# Shaping a nanobody against acylphosphatase

An arginine stands on one helix of a Cytophagales acylphosphatase, next to a neighbouring strand. It is a versatile residue to design against, with a positively charged tip and a long hydrocarbon stem. This enzyme was the target for a nanobody, and each mutant was built on the best design so far, the incumbent, and compared with it. All structures and outcomes were computed, and none was measured in an experiment.

Target sequence: MNRRIKVHGKVQGIFFRKNTQQKALELGLYGWVKNEEDGTVSVEIEGELHSILAMQSWLRLGPPNSEVENIEISQGQDQGYNDFLILQ

Starting nanobody: EVQLVESGGGLVQPGGSLRLSCAASGRTSRIYVMAWYRQAPGKGRELVAGINSNGGTKYADSVKGRFTISRDNAKNTLYLQMNSLRPEDTAVYYCAATLAIVSLDEEDLELLMEYWGQGTLVTVSS

Predicted starting complex, target first:
Amino acid sequence: MNRRIKVHGKVQGIFFRKNTQQKALELGLYGWVKNEEDGTVSVEIEGELHSILAMQSWLRLGPPNSEVENIEISQGQDQGYNDFLILQ
Amino acid sequence: EVQLVESGGGLVQPGGSLRLSCAASGRTSRIYVMAWYRQAPGKGRELVAGINSNGGTKYADSVKGRFTISRDNAKNTLYLQMNSLRPEDTAVYYCAATLAIVSLDEEDLELLMEYWGQGTLVTVSS
């Protein structure tokens, strides 16, 4: 299962992408995380549903020093990722 | 951290009306979408109606014009007004919610719902 997530709030910097990568790999999820020019963070995660739901809950709280206001989610198409990359 | 409790189900004759309520408690101020799903005996669960925090709504074709979804944010309560009930409307009705920003038009919207009530039975029979 694949999901695209956009994270809104004070979410750029503060090691957000690094923490996201670490948590994704801990949960056995693959995909990527990227800072967007509009101040949001985009994430694509792929794996088992229970891990995806855990990752969504984690992203809603955000890593230390972040202020996550909302997440925006949609269903994505399986890409067959085998790693979790920090883009750009 | 959100709990949903449905009420208002019961036995009603064809052509009758019922109003379902779903009381939300916990961290309710951040709920973005609420929806009613139903599951008839021997069938899969299907969307009946959904509403987002902007007041946008979606209805299953089978209930359009007969059912009305509404949300009272001050009371943290979701409603389903069901008019002109038919035997085919017999089902367990579930309240569902998510805090995530999701489109009501998502093909797999049900999978994006994070919180579920236990359901209330509606029986439409003479």

Numbering is sequential along each chain and follows no antibody scheme. Every mutation was in the nanobody, whose binding loops are CDR1, CDR2 and CDR3.

## The long CDR3 loop and its CDR1 neighbour

The first mutant combined Val102Leu and Glu114Tyr in CDR3. The starting design could not be placed reliably on the target, so none of its residues had known partners. The mutant was predicted to bind less readily. It had larger side chains and one acid fewer, but its own placement was also uncertain.

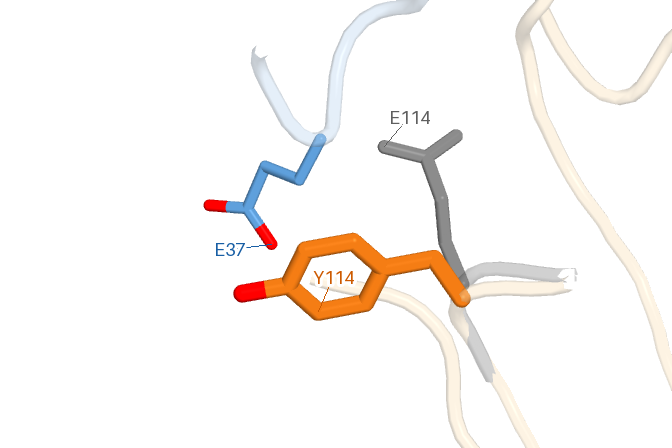
Glu114Tyr near target Glu37, with the old binder laid onto the new pose (old side chain gray, new one orange, target residues blue). In every panel, a dashed line is a polar contact in that particular model; the text counts only contacts that most of the models share.

Leu112Phe exchanged a branched CDR3 side chain for an aromatic ring. In the model, this impaired binding. The mutant had no dependable pose, so contacts could not explain the loss.

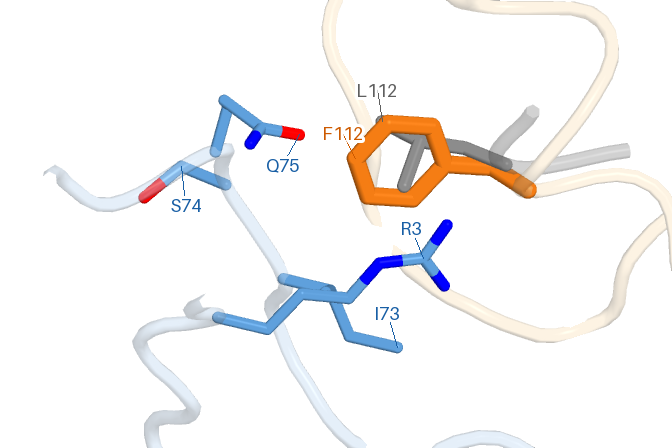
Leu112Phe with target Arg3, Ile73, Ser74 and Gln75.

Arg30Asn removed a positive charge from CDR1, while Glu106Leu removed a negative one from CDR3. For this pair, predicted binding was lower. Either charge may have been useful, but the two effects could not be separated.

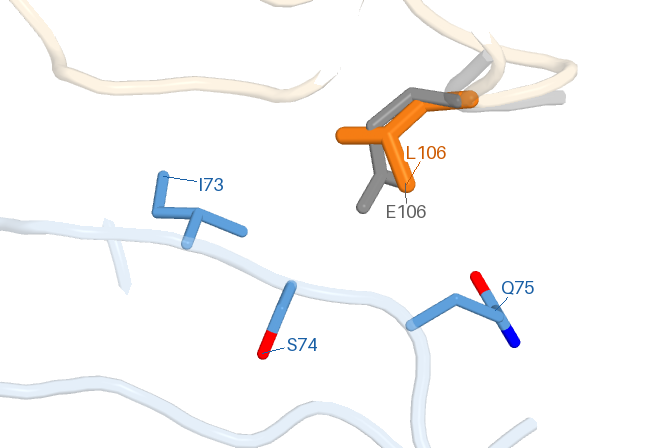
Glu106Leu with target Ile73, Ser74 and Gln75, the old binder overlaid on the new pose.

Glu106Arg reversed that CDR3 charge, and Leu111Val shortened a hydrophobic side chain further along. The mutant was classed as reducing predicted affinity. Both replacements of Glu106 had now accompanied a loss, which suggested a role for the acid, although neither was tested alone.

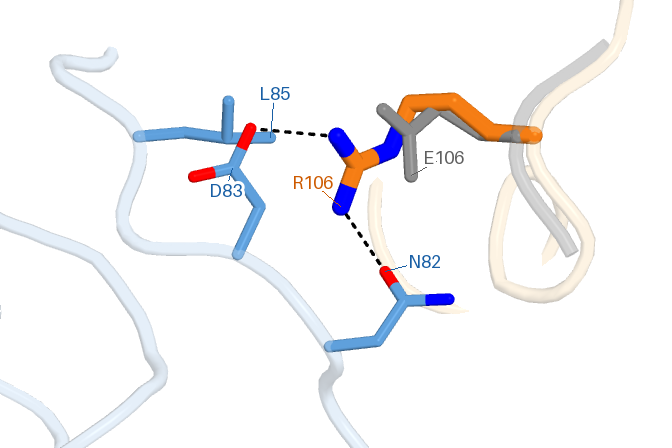
Glu106Arg with target Asn82, Asp83 and Leu85, the old binder overlaid on the new pose.

Leu111Asp put a short acid in place of the same leucine. With this single mutation, the nanobody was expected to bind less readily. No contacts could be assigned, but the already acidic loop may have needed a nonpolar side chain here more than another charge.

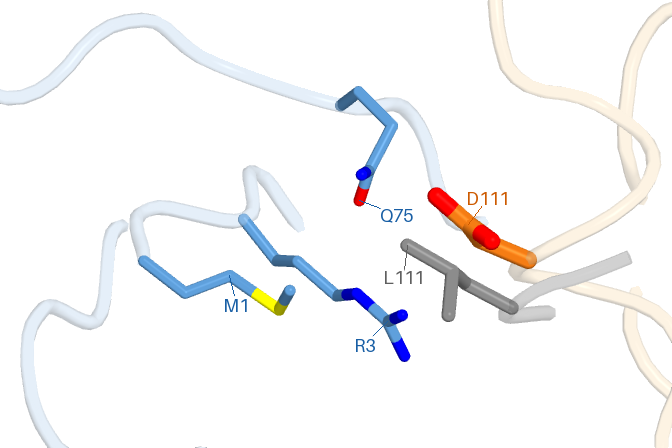
Leu111Asp with target Met1, Arg3 and Gln75.

Ile101Pro constrained the CDR3 backbone, and Leu111Glu introduced a longer acid. Together they impaired modelled binding. Proline lacks the backbone NH needed to donate a hydrogen bond, which could have mattered, though losing Leu111 might have been enough.

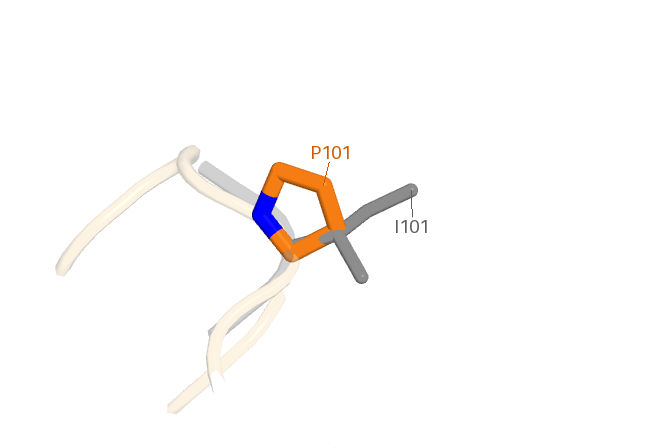
Ile101Pro, the old binder overlaid on the new pose, with no target residue close enough to draw.

## The hydrophobic and acidic stretches of CDR3

Leu99Glu added a charge to the hydrophobic start of CDR3 and came with Leu112Phe. Computed binding was lower for the pair. Since the phenylalanine had already been unfavorable alone, this said little about the glutamate.

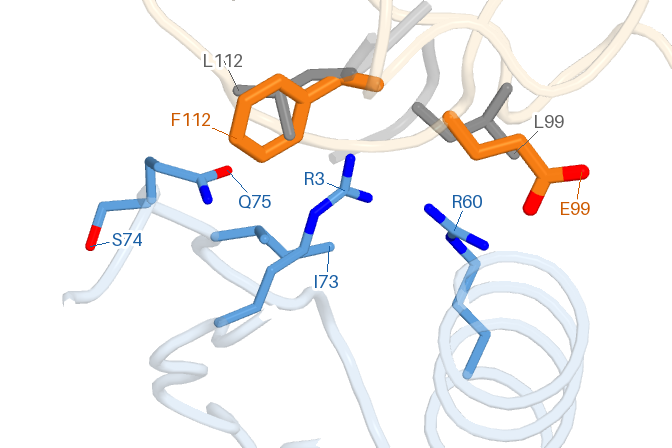
Leu112Phe and Leu99Glu with target Arg3, Arg60, Ile73, Ser74 and Gln75.

Leu99Trp placed a bulky ring near one end of the loop, and Glu114Asp shortened the acid near the other. The prediction marked this mutant as affinity-reducing. Charge was unchanged, so size or reach was a plausible cause, though there was no trustworthy pose to check.

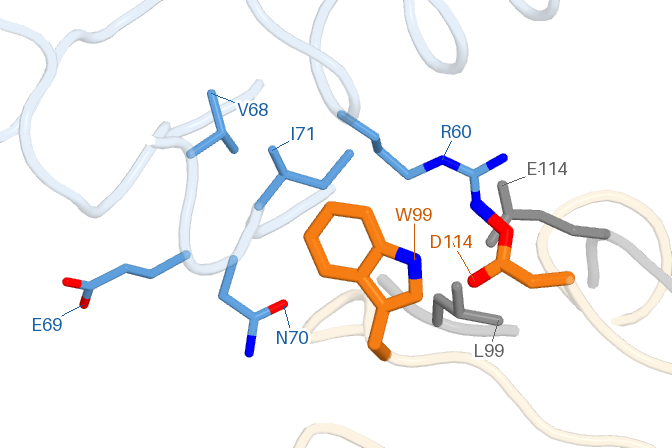
Leu99Trp and Glu114Asp with target Arg60 and Val68 through Ile71.

Ala100Phe enlarged a small CDR3 side chain, while Ile101Leu moved the branch point of its neighbour. The nanobody was predicted to bind about as before, and the incumbent stayed. These hydrophobic replacements may have been tolerated or may have offset each other; the pose remained unresolved.

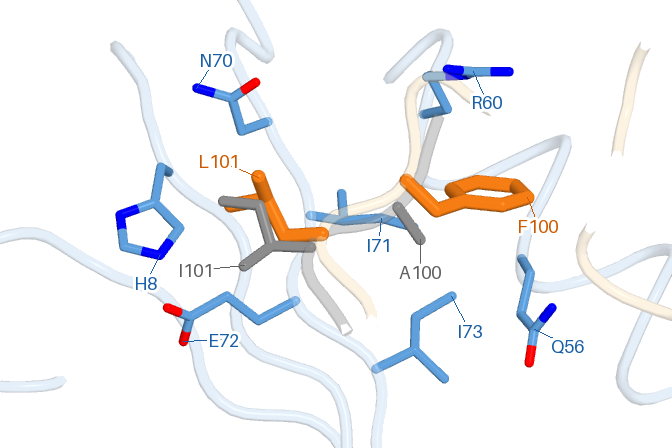
Ile101Leu and Ala100Phe with target His8, Gln56, Arg60 and Asn70 through Ile73.

Asp108Asn neutralized an acid in the middle of CDR3 while nearly preserving its shape. Small as it was, the change impaired predicted binding. The carboxylate may have supported the loop's conformation, but no contacts were available to confirm that.

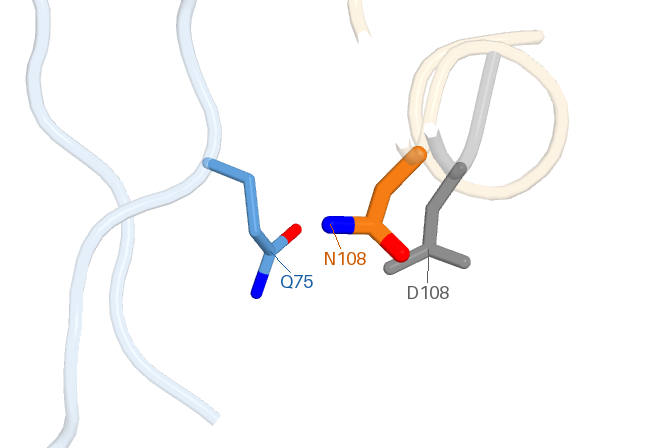
Asp108Asn with target Gln75.

Leu99Tyr and Glu114Thr gave the loop's ends an aromatic ring and a small neutral side chain. For this mutant, expected binding was lower. That echoed the earlier change at these two positions, again without showing which one mattered.

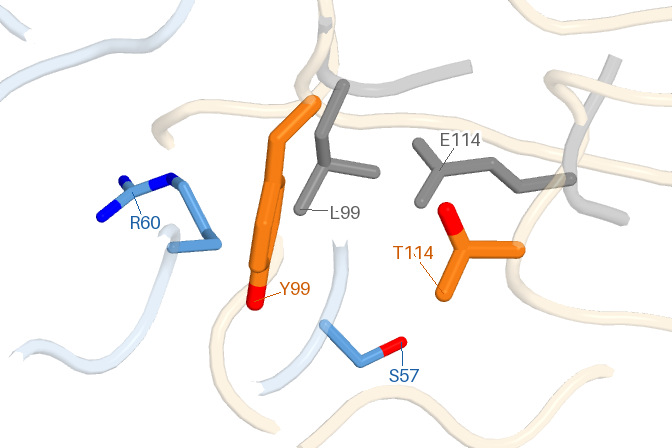
Leu99Tyr and Glu114Thr with target Ser57 and Arg60.

Ile101Val trimmed away a carbon, and Val102Thr exchanged a methyl group for a hydroxyl. The modelled nanobody bound less readily. Both mutations reduced the hydrophobic surface of CDR3, a possible reason that the uncertain pose left untested.

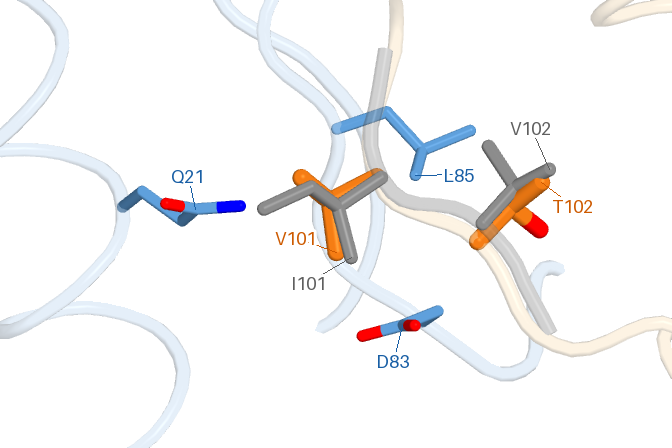
Ile101Val and Val102Thr with target Gln21, Asp83 and Leu85, the old binder overlaid on the new pose.

Ile101Tyr and Val102Pro reshaped the same two positions more drastically. They, too, weakened computed binding. The large ring or the restricted backbone may have suited this stretch poorly.

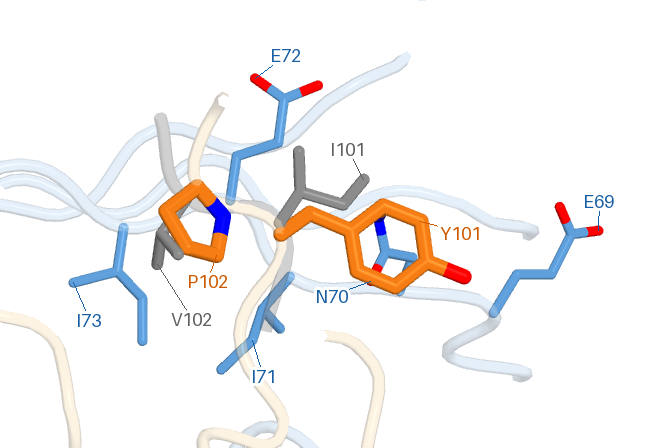
Ile101Tyr and Val102Pro with target Glu69 through Ile73.

Val102Met introduced a longer, flexible side chain, and Glu114Trp replaced an acid with a large aromatic group. Predicted binding was lower, and the starting design remained the incumbent. As in the first mutant, added bulk and lost charge were both candidate causes.

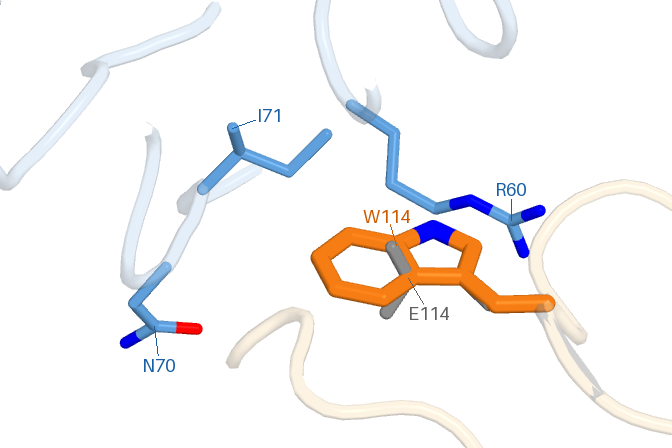
Glu114Trp with target Arg60, Asn70 and Ile71, the old binder overlaid on the new pose.

## The loops and the target strand

Tyr32Met replaced an aromatic residue in CDR1, and Glu107Pro replaced an acid in CDR3. Neither old residue had assignable contacts. For this pair, predicted binding was higher, and the mutant became the incumbent, carrying both mutations forward.

The nanobody could now be placed on the target. Its Pro107 rested against target Gln75, while its Met32 only grazed target Asn70. Proline may have stiffened the loop in a useful shape, but neither mutation could take the credit alone.

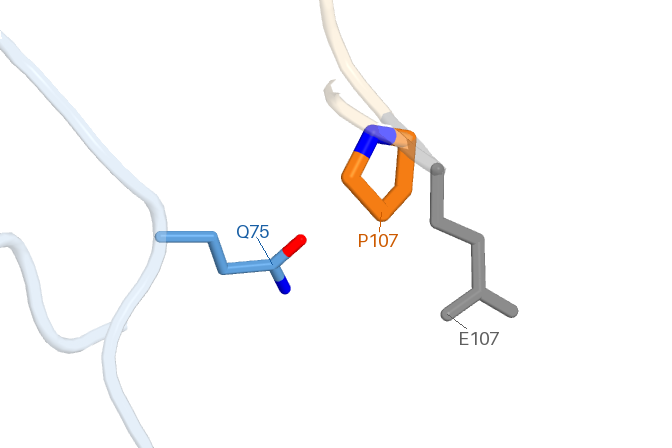
Glu107Pro with target Gln75.

Leu99Val and Val102Ile were conservative changes in CDR3. In the incumbent, the backbone of Leu99 hydrogen-bonded to target Asn70, and Val102 lightly brushed target Ile73. The mutant was classed as sharply reducing predicted affinity and was dropped. It no longer had a reliable pose, suggesting that side-chain shape mattered at one or both positions even when hydrophobic character was kept.

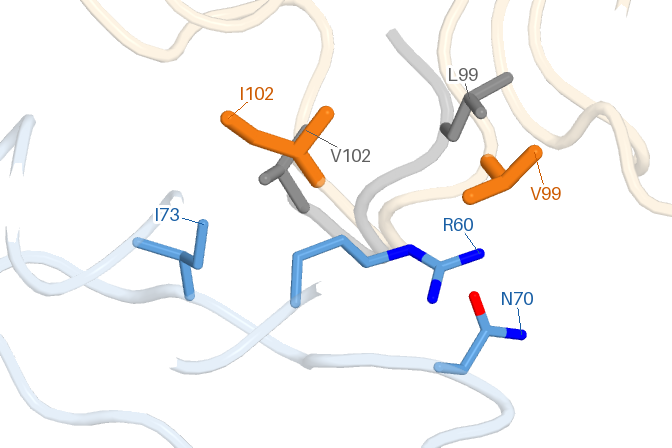
Leu99Val and Val102Ile with target Arg60, Asn70 and Ile73.

Leu112Phe came up again, this time in a design where Leu112 lay against target Arg3 and Ile73. The nanobody was now predicted to bind more readily, and the mutation was kept.

Phe112 retained both partners and also reached target Ser74 and Gln75, so the broad ring probably covered the strand more fully. The same mutation had been unfavorable in the starting design. Its value therefore depended on Tyr32Met, Glu107Pro or both, perhaps because the loop first had to be positioned.

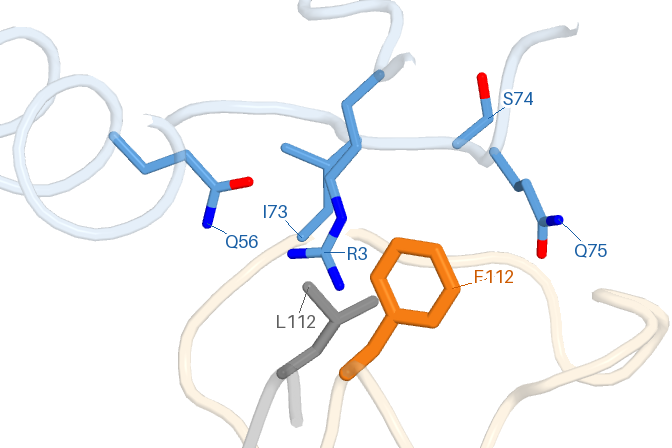
Leu112Phe with target Arg3, Gln56, Ile73, Ser74 and Gln75.

## The margins of the interface

Ser53Arg added a long, positive side chain in CDR2, where serine had no consistent target partner. It came with Leu99Glu, at the CDR3 residue whose backbone bonded to target Asn70. The pair severely impaired modelled binding and was discarded.

The placement became uncertain again. Every mutant that replaced Leu99 had fared worse, suggesting that leucine's shape helped seat the loop, although a second mutation was always present.

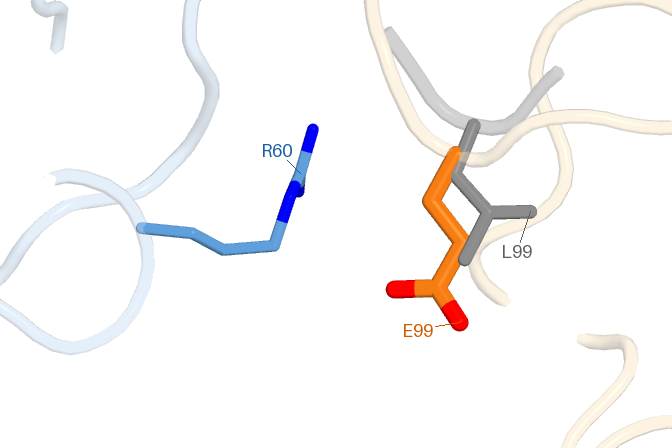
Leu99Glu with target Arg60.

Thr98Val exchanged a hydroxyl for a methyl group at the base of CDR3, and Asp105Glu lengthened an acid within the loop. Neither old residue touched the target consistently. For this mutant, predicted binding was far higher, and both mutations were kept.

The new residues made no lasting target contact either, but the interface shifted elsewhere. Nanobody Arg30 now lay against target Arg60 and hydrogen-bonded to its backbone. The backbone of nanobody Leu99 gave up its bond to target Asn70 and formed one to Arg60. One or both mutations probably acted indirectly, by changing how the loop sat.

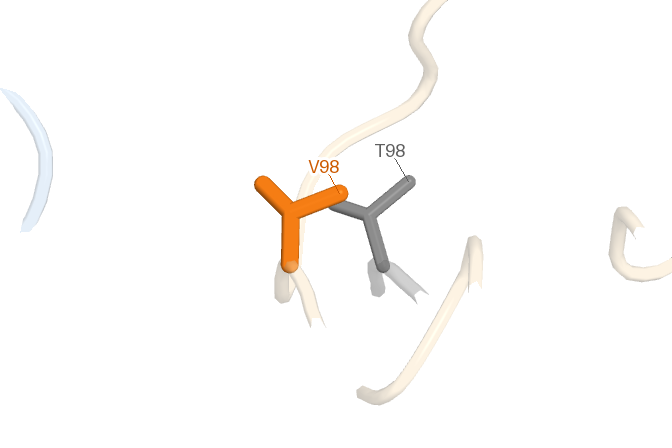
Thr98Val, with no target residue close enough to draw.

## The helix and strand together

That mutant was the best overall, carrying Tyr32Met, Thr98Val, Asp105Glu, Glu107Pro and Leu112Phe. Its predicted binding was far better than the starting design's, though confidence in the modelled interface was only moderate.

Final nanobody: EVQLVESGGGLVQPGGSLRLSCAASGRTSRIMVMAWYRQAPGKGRELVAGINSNGGTKYADSVKGRFTISRDNAKNTLYLQMNSLRPEDTAVYYCAAVLAIVSLEEPDLELFMEYWGQGTLVTVSS

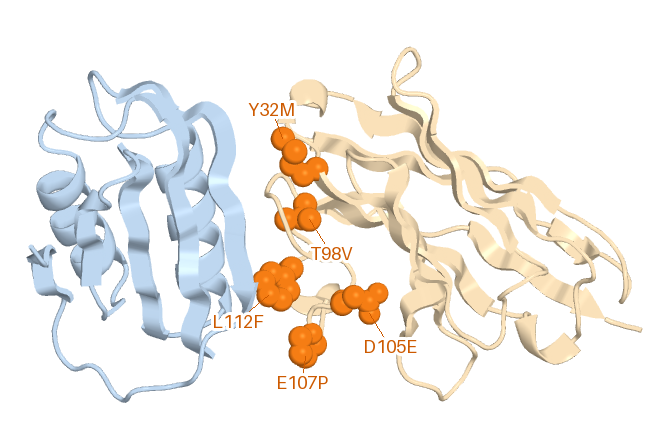
The final complex, with the target pale blue, the nanobody pale orange and side chains that differ from the start shown as orange spheres.

The predictions favored a hydrophobic stretch of CDR3 laid along the target strand. Nanobody Ile101 formed backbone-to-backbone hydrogen bonds with target Ile71 and Ile73 and nestled against Asn70 and Glu72. On either side, nanobody Ala100 and Val102 both met target Ile73. Further along, nanobody Glu106 touched target Ser74 and bonded to the backbone of Gln75, while nanobody Leu111 rested on target Met1 and bonded through its backbone to Arg3. An aromatic ring was preferred at position 112 once Met32 and Pro107 were present.

On the helix, target Arg60 gathered three nanobody partners: Arg30 and Leu99 through packing and hydrogen bonds, and Glu114 through a salt bridge. The predictions favored keeping that arginine, leucine and long acid, with Val98 and Glu105 retained as a supporting pair.

They argued against an acid at position 111 and against neutralizing Asp108. More tentatively, because the evidence came from paired mutations, they disfavored proline at 101 or 102 and the replacements tried for Leu99, Val102, Glu106 and Glu114. The favored binder offered closely fitting nonpolar side chains and an available backbone to the strand, and a negative charge within reach of the helix's arginine.